Mutations in a nanobody designed against a Roseimaritima DUF4174 protein

The starting design was a 121-residue nanobody that had no dependable modelled position on its target, a DUF4174 domain-containing protein from Roseimaritima. Every structure and binding outcome described here was computed, and none was measured.

Target sequence: MSDPNAFQPVLVIVDGAPALWRLSEPVEGSQSDGGALALAVFSDAERANQYGQSELGAGRFRIETPDPQVTVRVLAACVQQGVAVAVLNPTGTTAGRAFDLKAILRRVREQLRAGEPLQF

Starting nanobody: QVQLVESGGGLVQAGGSLRLSCTASGYPISRATMAWYRQAPGKERELVAAISRSGSINYADSVKGRFTISRDNTKNTVSLQMDSLKPEDTAVYYCNARPTSPTTGEIKHFWGQGTQVTVSS

The predicted pose of the binder on its target:
Amino acid sequence: MSDPNAFQPVLVIVDGAPALWRLSEPVEGSQSDGGALALAVFSDAERANQYGQSELGAGRFRIETPDPQVTVRVLAACVQQGVAVAVLNPTGTTAGRAFDLKAILRRVREQLRAGEPLQF
Amino acid sequence: QVQLVESGGGLVQAGGSLRLSCTASGYPISRATMAWYRQAPGKERELVAAISRSGSINYADSVKGRFTISRDNTKNTVSLQMDSLKPEDTAVYYCNARPTSPTTGEIKHFWGQGTQVTVSS
Repeated sequence: MSDPNAFQPVLVIVDGAPALWRLSEPVEGSQSDGGALALAVFSDAERANQYGQSELGAGRFRIETPDPQVTVRVLAACVQQGVAVAVLNPTGTTAGRAFDLKAILRRVREQLRAGEPLQF
Repeated sequence: QVQLVESGGGLVQAGGSLRLSCTASGYPISRATMAWYRQAPGKERELVAAISRSGSINYADSVKGRFTISRDNTKNTVSLQMDSLKPEDTAVYYCNARPTSPTTGEIKHFWGQGTQVTVSS
């Protein structure tokens, strides 16, 4: 049976960088007063496109489905920039499911070593 | 499976003190960020204080210097000491736990039922 919690890394790219989503609640290691920024990730291109259209507007974004090695680099870069959380399939009003980004990076590296597909 | 039970609320005069407690079952709080939120009638729920797994603490500006959050991992309890209480602190206070799954990394939120704090002048 497929793991329904497996990570699927479809990304929305804005100005050459992955889209971020503002959390309303504090996260581990955060000192912010209003919330932290999270990496937005999507289970499929349709959800990513809906997000880009509604939140960013046509022509302001593109959709990427990075291969596993590129995915690791994107996640690691986000962690280095202080992004602590990934949110799966956010909309304009809901975060969807949230994940600790360092834990997700560890899972993606393990999936790569085992030869498994990247999934949520 | 995670259950949070708040206690320690009540009626107190302005300038007084209360200590809220939240006891968790079904999960060791040492592995979660624990927080207190409050909600006054007609207002949105707001963060009051949070304490991370590593002990980092964050307070709302309105309560800094008056409230102290602490955790006791052996009793699986998080507490909020509230001193110099003001009528503006009147609200239902909610305990919140944010465990991270060790397997998937997913962050979930669990809430207690809340305890009423009423501060009269």

Residues were numbered sequentially along each chain, not by an antibody scheme. All mutations were made in the nanobody, and each mutant was compared with the working design, the best one up to that point.

The first mutant changed R to Y at position 98, G to N at position 105 and E to D at position 106, all in CDR3. None of the original residues had a known partner on the target. The predicted effect was negative. The mutant also lacked a reliable pose, so no contact could explain the decline.

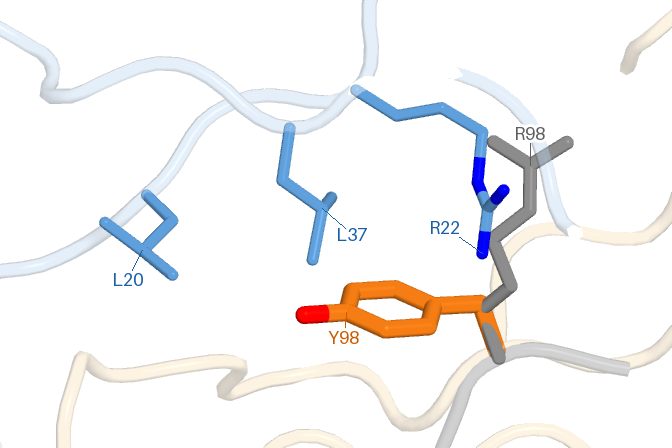
R to Y at position 98 near target L20, R22 and L37, with the old binder overlaid on the new pose; close-ups show old side chains in gray, new ones in orange and target residues in blue. Only one of the repeated predictions is pictured each time, with dashes for its possible hydrogen bonds; the description keeps to bonds found in a majority of the models.

Another mutant combined S to D at position 52 in CDR2 with T to I at position 104 and G to F at position 105 in CDR3, again at sites without assigned contacts. It underperformed in silico. The added acid and hydrophobic bulk did not produce a settled interface.

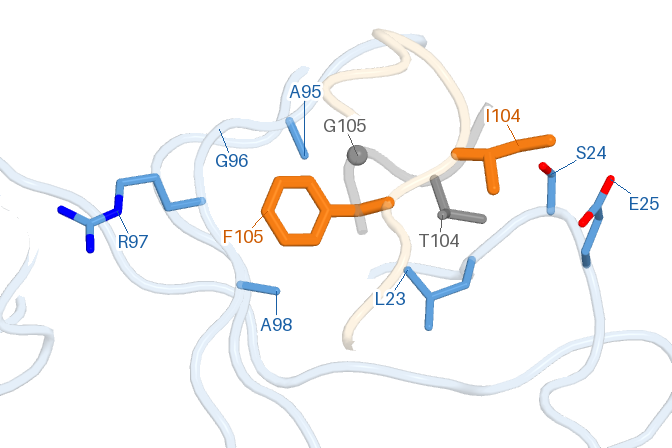
T to I at position 104 and G to F at position 105 near target L23 to E25 and A95 to A98, with the old binder overlaid on the new pose.

S to P at position 56 in CDR2 was then joined by T to I at position 104 and E to N at position 106, whose original partners were likewise unknown. This set was expected to reduce affinity. Its placement stayed uncertain, leaving the cause open.

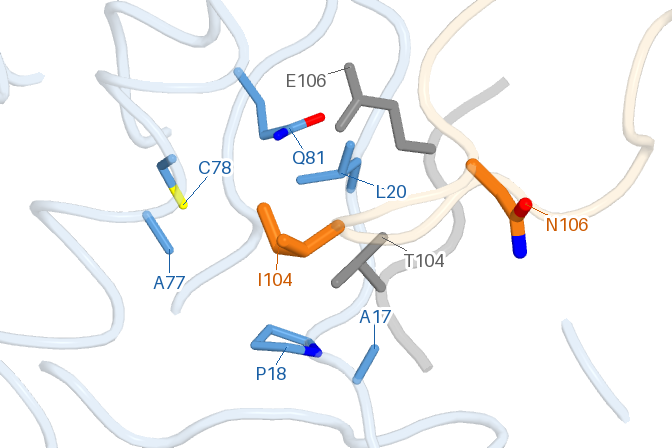
T to I at position 104 and E to N at position 106 near target P18, L20, C78 and Q81, with the old binder overlaid on the new pose.

R to M at position 53, T to H at position 104 and G to R at position 105 removed a positive charge from CDR2 and added one to CDR3, at sites with no established contacts. The combination was predicted to be damaging. No credible pose emerged, and the starting sequence remained the working design.

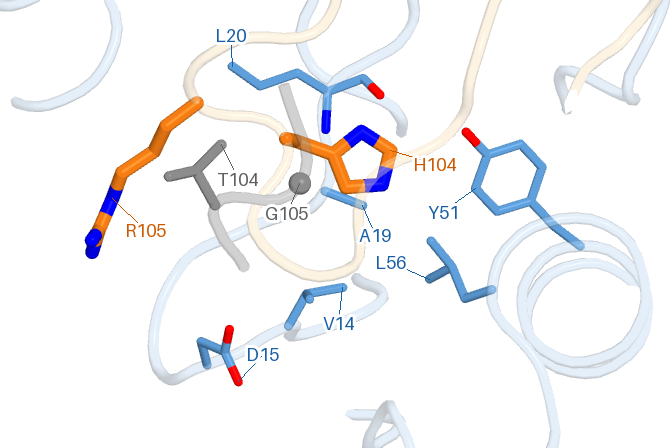
T to H at position 104 and G to R at position 105 near target D15, L20, Y51 and L56, with the old binder overlaid on the new pose.

The next mutant altered a stretch of CDR2 that also had no defined partners: S to R at position 56, I to L at position 57 and N to Y at position 58. It outperformed the start in silico and became the working design. The nanobody now took up a definite pose, with R56 hydrogen bonded to the backbone of target S30 and Y58 resting against target P26. L57 made no consistent contact. Aromatic rings pair well with proline, and arginine can reach exposed backbone carbonyls, so both may have anchored this target loop, although their contributions were not separated.

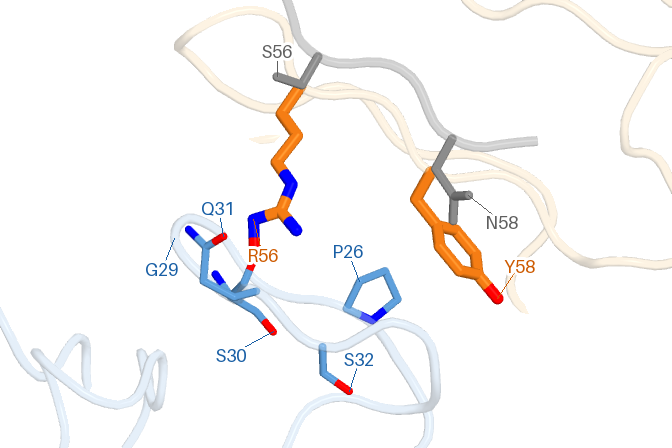
S to R at position 56 and N to Y at position 58, with target P26 and G29 to S32.

In CDR3, T to V at position 100 was combined with T to N at position 104 and G to N at position 105. Nanobody T100 had lain against target D100, T104 had grazed target F99, I104 and R107, and G105 had formed a backbone-to-backbone hydrogen bond with target D100. The predicted effect was strongly negative. The pose was no longer reliable. Valine offers no hydroxyl to a neighbouring acid, and glycine may have allowed the backbone shape needed to pair with the target strand.

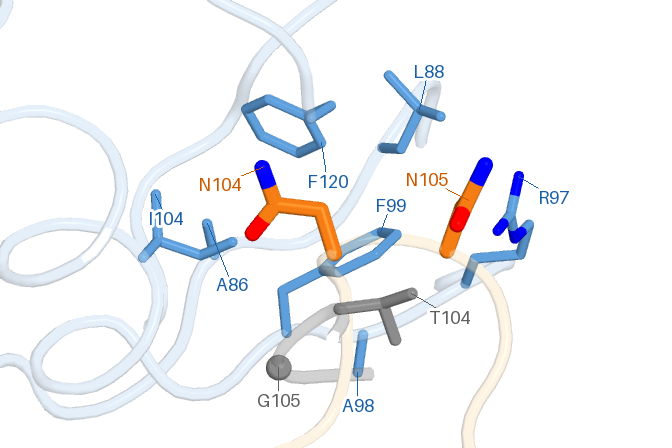
T to N at position 104 and G to N at position 105, overlaid on the earlier pose near target R97 to F99 and I104.

A further mutant carried R to K at position 56, T to F at position 103 and I to S at position 107. R56 had bonded to the backbone of target S30, and T103 had brushed target R107. Nanobody I107 had covered target A98, F99 and D100 while pairing its backbone with A98. These mutations were expected to reduce affinity sharply. No stable placement remained, possibly because serine left a largely hydrophobic patch uncovered or because lysine could not reproduce the hydrogen bonding of arginine.

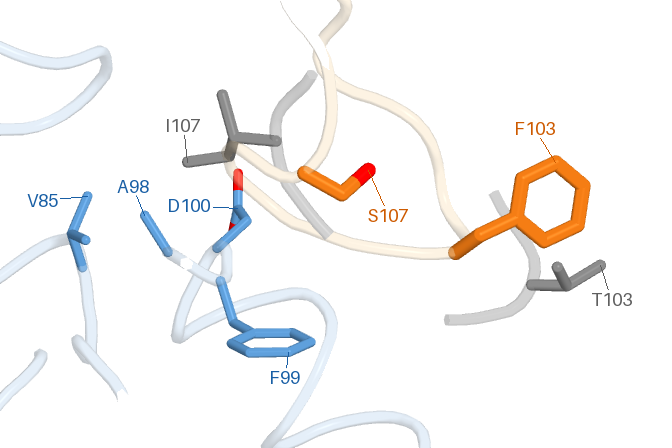
I to S at position 107 and T to F at position 103, overlaid on the earlier pose near target V85 and A98 to D100.

T to F at position 33 in CDR1 was introduced with T to S at position 100 and H to R at position 109 in CDR3. T33 had hydrogen bonded to target E28, T100 had lain against target D100, and H109 had no regular partner. The set was predicted to be highly advantageous, and all three mutations were carried forward. F33 spread across target P26, V27 and E28, R109 formed a salt bridge with target E25, and S100 only skimmed target D100. Nanobody Y58 also gained contact with target S30 and S32, including a hydrogen bond to the S30 backbone. Broader coverage of the loop and an added charge pair plausibly explained the gain, but no mutation was tested alone.

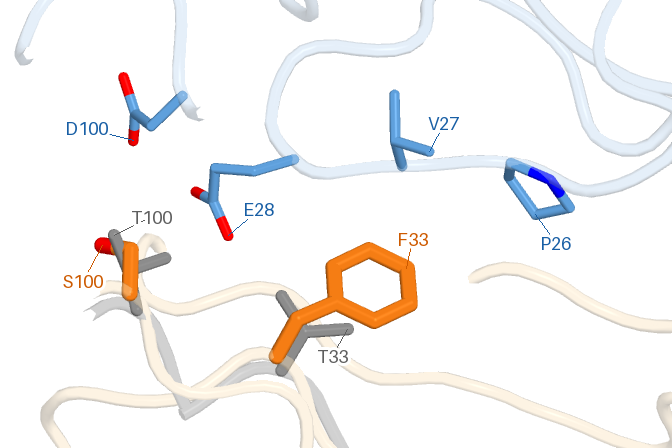
T to F at position 33 and T to S at position 100, with target P26, V27, E28 and D100.

K to T at position 108 replaced a CDR3 residue that made no lasting contact with the target. It was predicted to be tolerated, with essentially no change, and was not kept. Threonine also stayed clear of the target, and a new contact between framework L47 and target E25 brought no evident benefit.

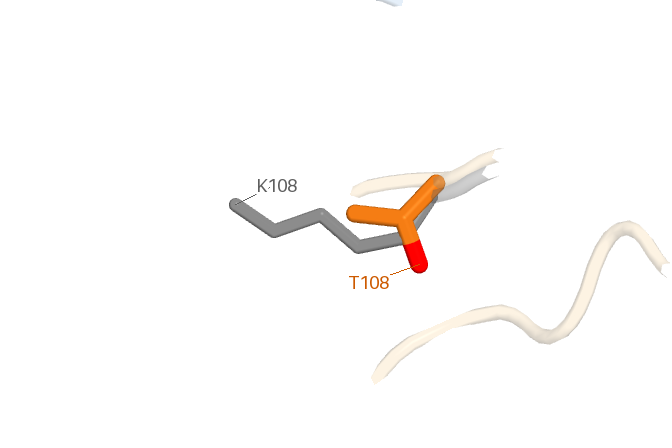
K to T at position 108, with no target residue close enough to draw.

The following mutant changed R to L at position 56, R to G at position 98 and I to V at position 107. R56 had bonded to the backbone of target S30 and Q31. R98 had formed a salt bridge with target E25 and a hydrogen bond to the backbone of target P26, while I107 had lain along target A98 to D100. The mutant underperformed by a wide margin in silico, and its position became indeterminate. Neither leucine nor glycine could supply the side-chain bonds that arginine had made to the acidic loop, and valine may have covered the strand less fully.

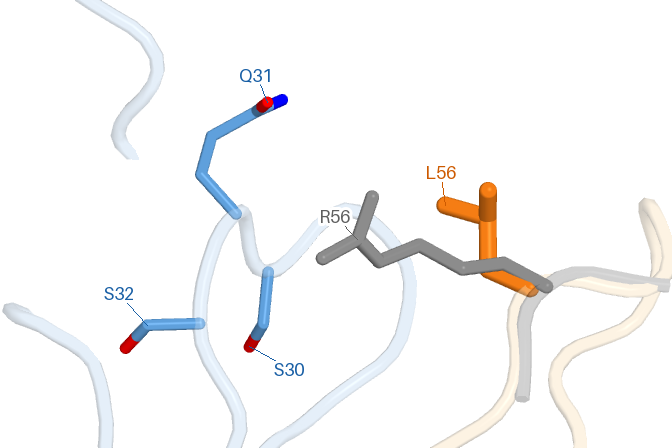
R to L at position 56, overlaid on the earlier pose near target S30, Q31 and S32.

F to D at position 33 came with T to P at position 103 and G to Y at position 105. F33 had covered target P26 to E28, T103 had lightly contacted target R107, and G105 had paired with the backbone of target D100. The combination was expected to hurt substantially. It yielded no trustworthy pose. Aspartate would have put a negative charge near target E28, while proline and tyrosine may have distorted the CDR3 tip.

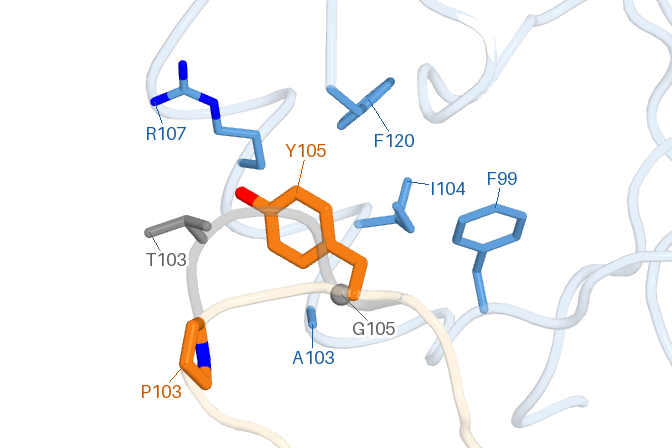
G to Y at position 105 and T to P at position 103, with target F99, A103, I104, R107 and F120.

Another mutant combined L to M at position 57, T to N at position 103 and G to E at position 105. L57 and T103 had made only glancing contact with target D33 and R107, respectively, whereas G105 had bonded to the backbone of target D100. A large negative effect was predicted, and the pose was again lost. Losing glycine was a plausible cause shared with earlier mutants, though it was never isolated.

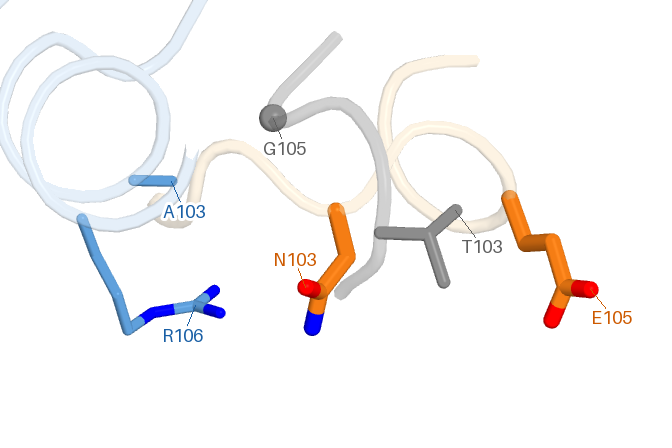
T to N at position 103 and G to E at position 105, overlaid on the earlier pose near target A103 and R106.

P to I at position 99 changed a CDR3 residue with no persistent target contact. This mutation was expected to enhance affinity and was added to the working design. I99 did not engage the target either. Elsewhere, the backbone of nanobody S54 gained a hydrogen bond to target E28, L47 met target E25, and F33 lost contact with target P26. The benefit was probably indirect, perhaps because removing proline let CDR3 settle differently.

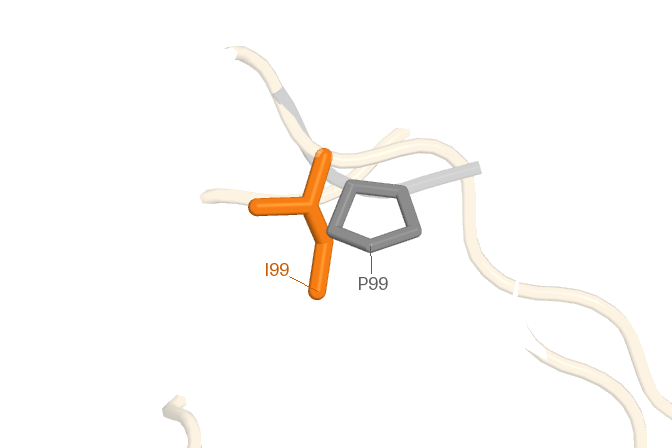
P to I at position 99, with no target residue close enough to draw.

S to Y at position 52, R to F at position 56 and I to N at position 107 were made together. S52 had grazed target E28, and R56 had bonded to the backbone of target S30. I107 had covered target V85 and A98 to D100, with a backbone bond to A98. The set was predicted to be severely damaging. The nanobody could no longer be placed with confidence. Phenylalanine could not donate the hydrogen bond, and polar asparagine probably suited the hydrophobic patch poorly.

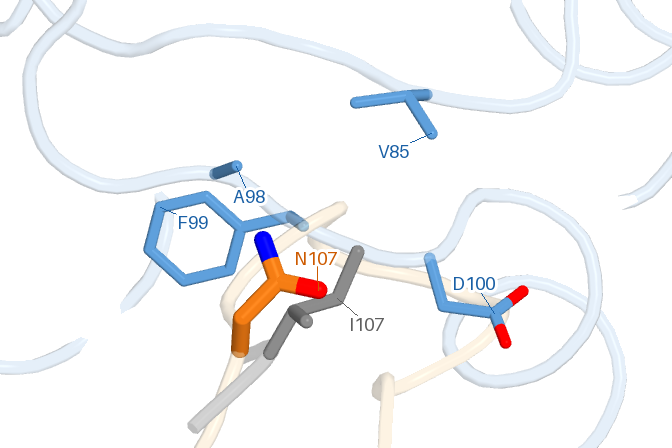
I to N at position 107, overlaid on the earlier pose near target V85 and A98 to D100.

Y to I at position 58 replaced the CDR2 ring that had lain against target P26, S30 and S32 and bonded to the S30 backbone. On its own, this mutation was expected to reduce affinity greatly. I58 contacted target P26 and D33 but not the serines. Nanobody R56 gained a bond to the backbone of target S32 and a salt bridge with target D33. However, the backbone bonds from nanobody S54 to target E28 and from Y59 to target D33 disappeared, as did the L47 contact with target E25. Hydrophobicity alone thus seemed insufficient, and the broad ring and hydroxyl of tyrosine probably kept the loop aligned.

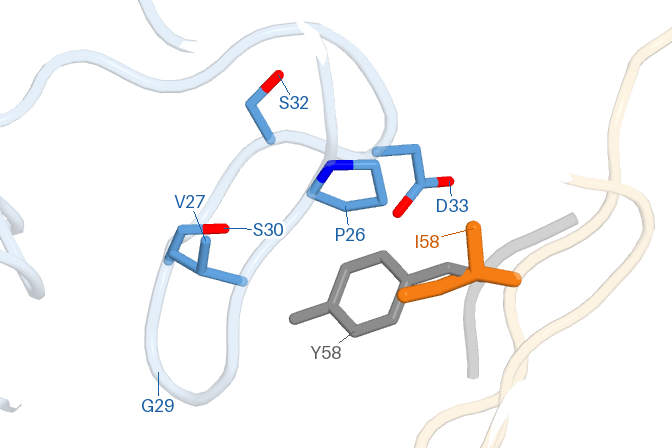
Y to I at position 58, with target P26, V27, G29, S30, S32 and D33.

The next mutant carried S to K at position 52, S to F at position 54 and T to Y at position 103. S52 had brushed target E28, while the backbones of S54 and T103 had bonded to target E28 and R107, respectively. It underperformed markedly in silico. K52 bonded to the backbone of target V27 and S30, and F33 regained target P26, but F54 and Y103 kept only slight contacts. Nanobody R53 lost its salt bridges with target E28 and D100. The larger side chains may have displaced this arginine, at a cost the new bonds did not repay.

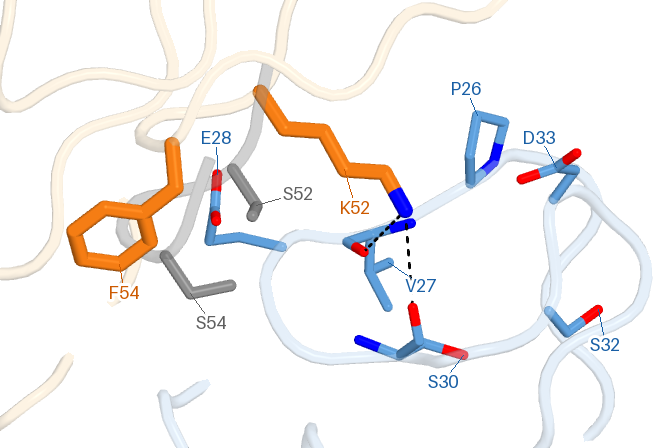
S to K at position 52 and S to F at position 54, with target P26 to E28, S30, S32 and D33.

I to V at position 29 shortened a CDR1 side chain that had no steady partner on the target. The predicted effect was neutral, and the working design was left unchanged. V29 also stayed out of the interface, consistent with the lack of effect.

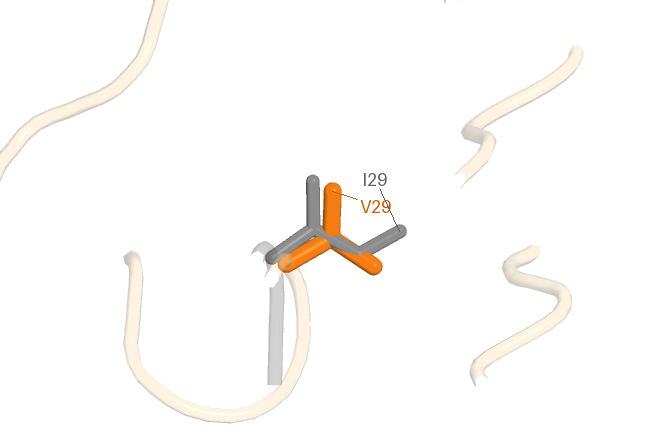
I to V at position 29, with no target residue close enough to draw.

S to T at position 52 was combined with R to Q at position 98 and S to T at position 100. S52 had grazed target E28, R98 had engaged target E25 and the P26 backbone, and S100 had hydrogen bonded to target D100. The mutant was expected to hurt binding considerably. T52 lay against target E28, and T100 met target D100 without the hydrogen bond. Q98 only skimmed target P26, and the salt bridge was gone. Nanobody Y58 also lost target S30, and Y59 lost its bond to target D33, although F33 regained target P26. Since an earlier working design had held its pose with threonine at position 100, losing the arginine was a likelier, though unproven, cause.

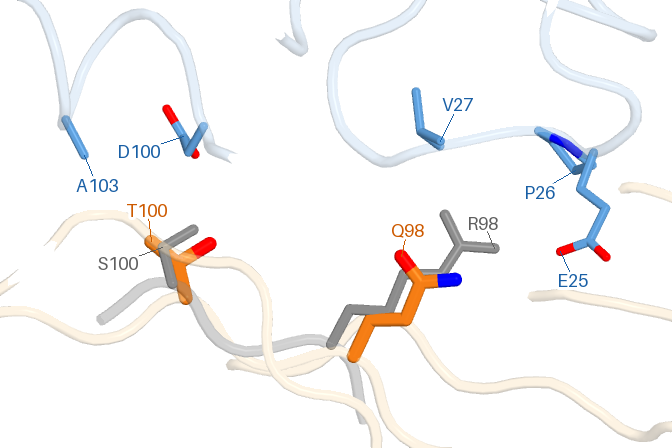
S to T at position 100 and R to Q at position 98, with target E25, P26, V27, D100 and A103.

The best design overall carried F33, R56, L57, Y58, I99, S100 and R109 in place of the starting residues. It far outperformed the start in silico and had a confidently predicted interface.

Final nanobody: QVQLVESGGGLVQAGGSLRLSCTASGYPISRAFMAWYRQAPGKERELVAAISRSGRLYYADSVKGRFTISRDNTKNTVSLQMDSLKPEDTAVYYCNARISSPTTGEIKRFWGQGTQVTVSS

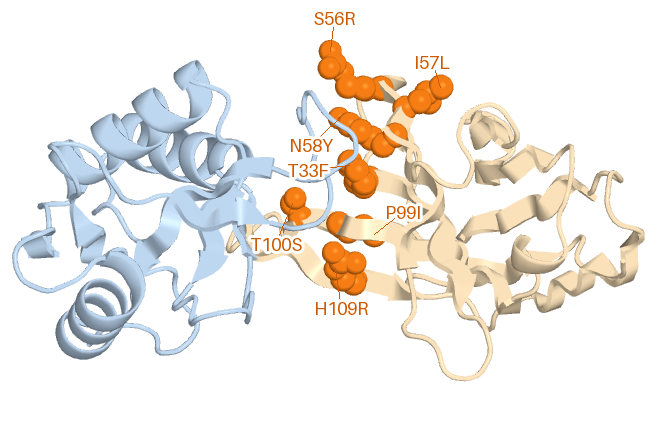
The final complex, with the target in pale blue, the binder in pale orange and side chains that differ from the start as orange spheres.

The predictions favored a binder that held both the acidic target loop from E25 to D33 and the target strand around A98 to D100. On the loop, they favored aromatic side chains, with nanobody F33 over target V27 and E28 and Y58 against target P26, S30 and S32. Y58 had the clearest support because it was replaced alone. Basic side chains matched the target's acids: nanobody R98 and R109 paired with E25, R53 with E28 and D100, and framework K64 with D33. Nanobody R56 bonded to the loop backbone, and framework Y37 and L47 also met target E25.

Along the strand, the predictions favored glycine at position 105 and hydrophobic isoleucine at position 107, both pairing with the target backbone. Nanobody S100 offered a hydroxyl to target D100, and E106 formed a salt bridge with target R97. Away from the interface, isoleucine was preferred to proline at position 99, while the mutations at positions 29 and 108 made little difference.

The predictions disfavored replacing Y58 with isoleucine, removing the interface arginines, placing an acid at position 33, enlarging positions 52, 54 or 105, and making position 107 smaller or polar. Apart from Y58, these cautions came from combined mutations, and positions 56 and 107 were always changed together once a pose existed, so their individual importance remained uncertain.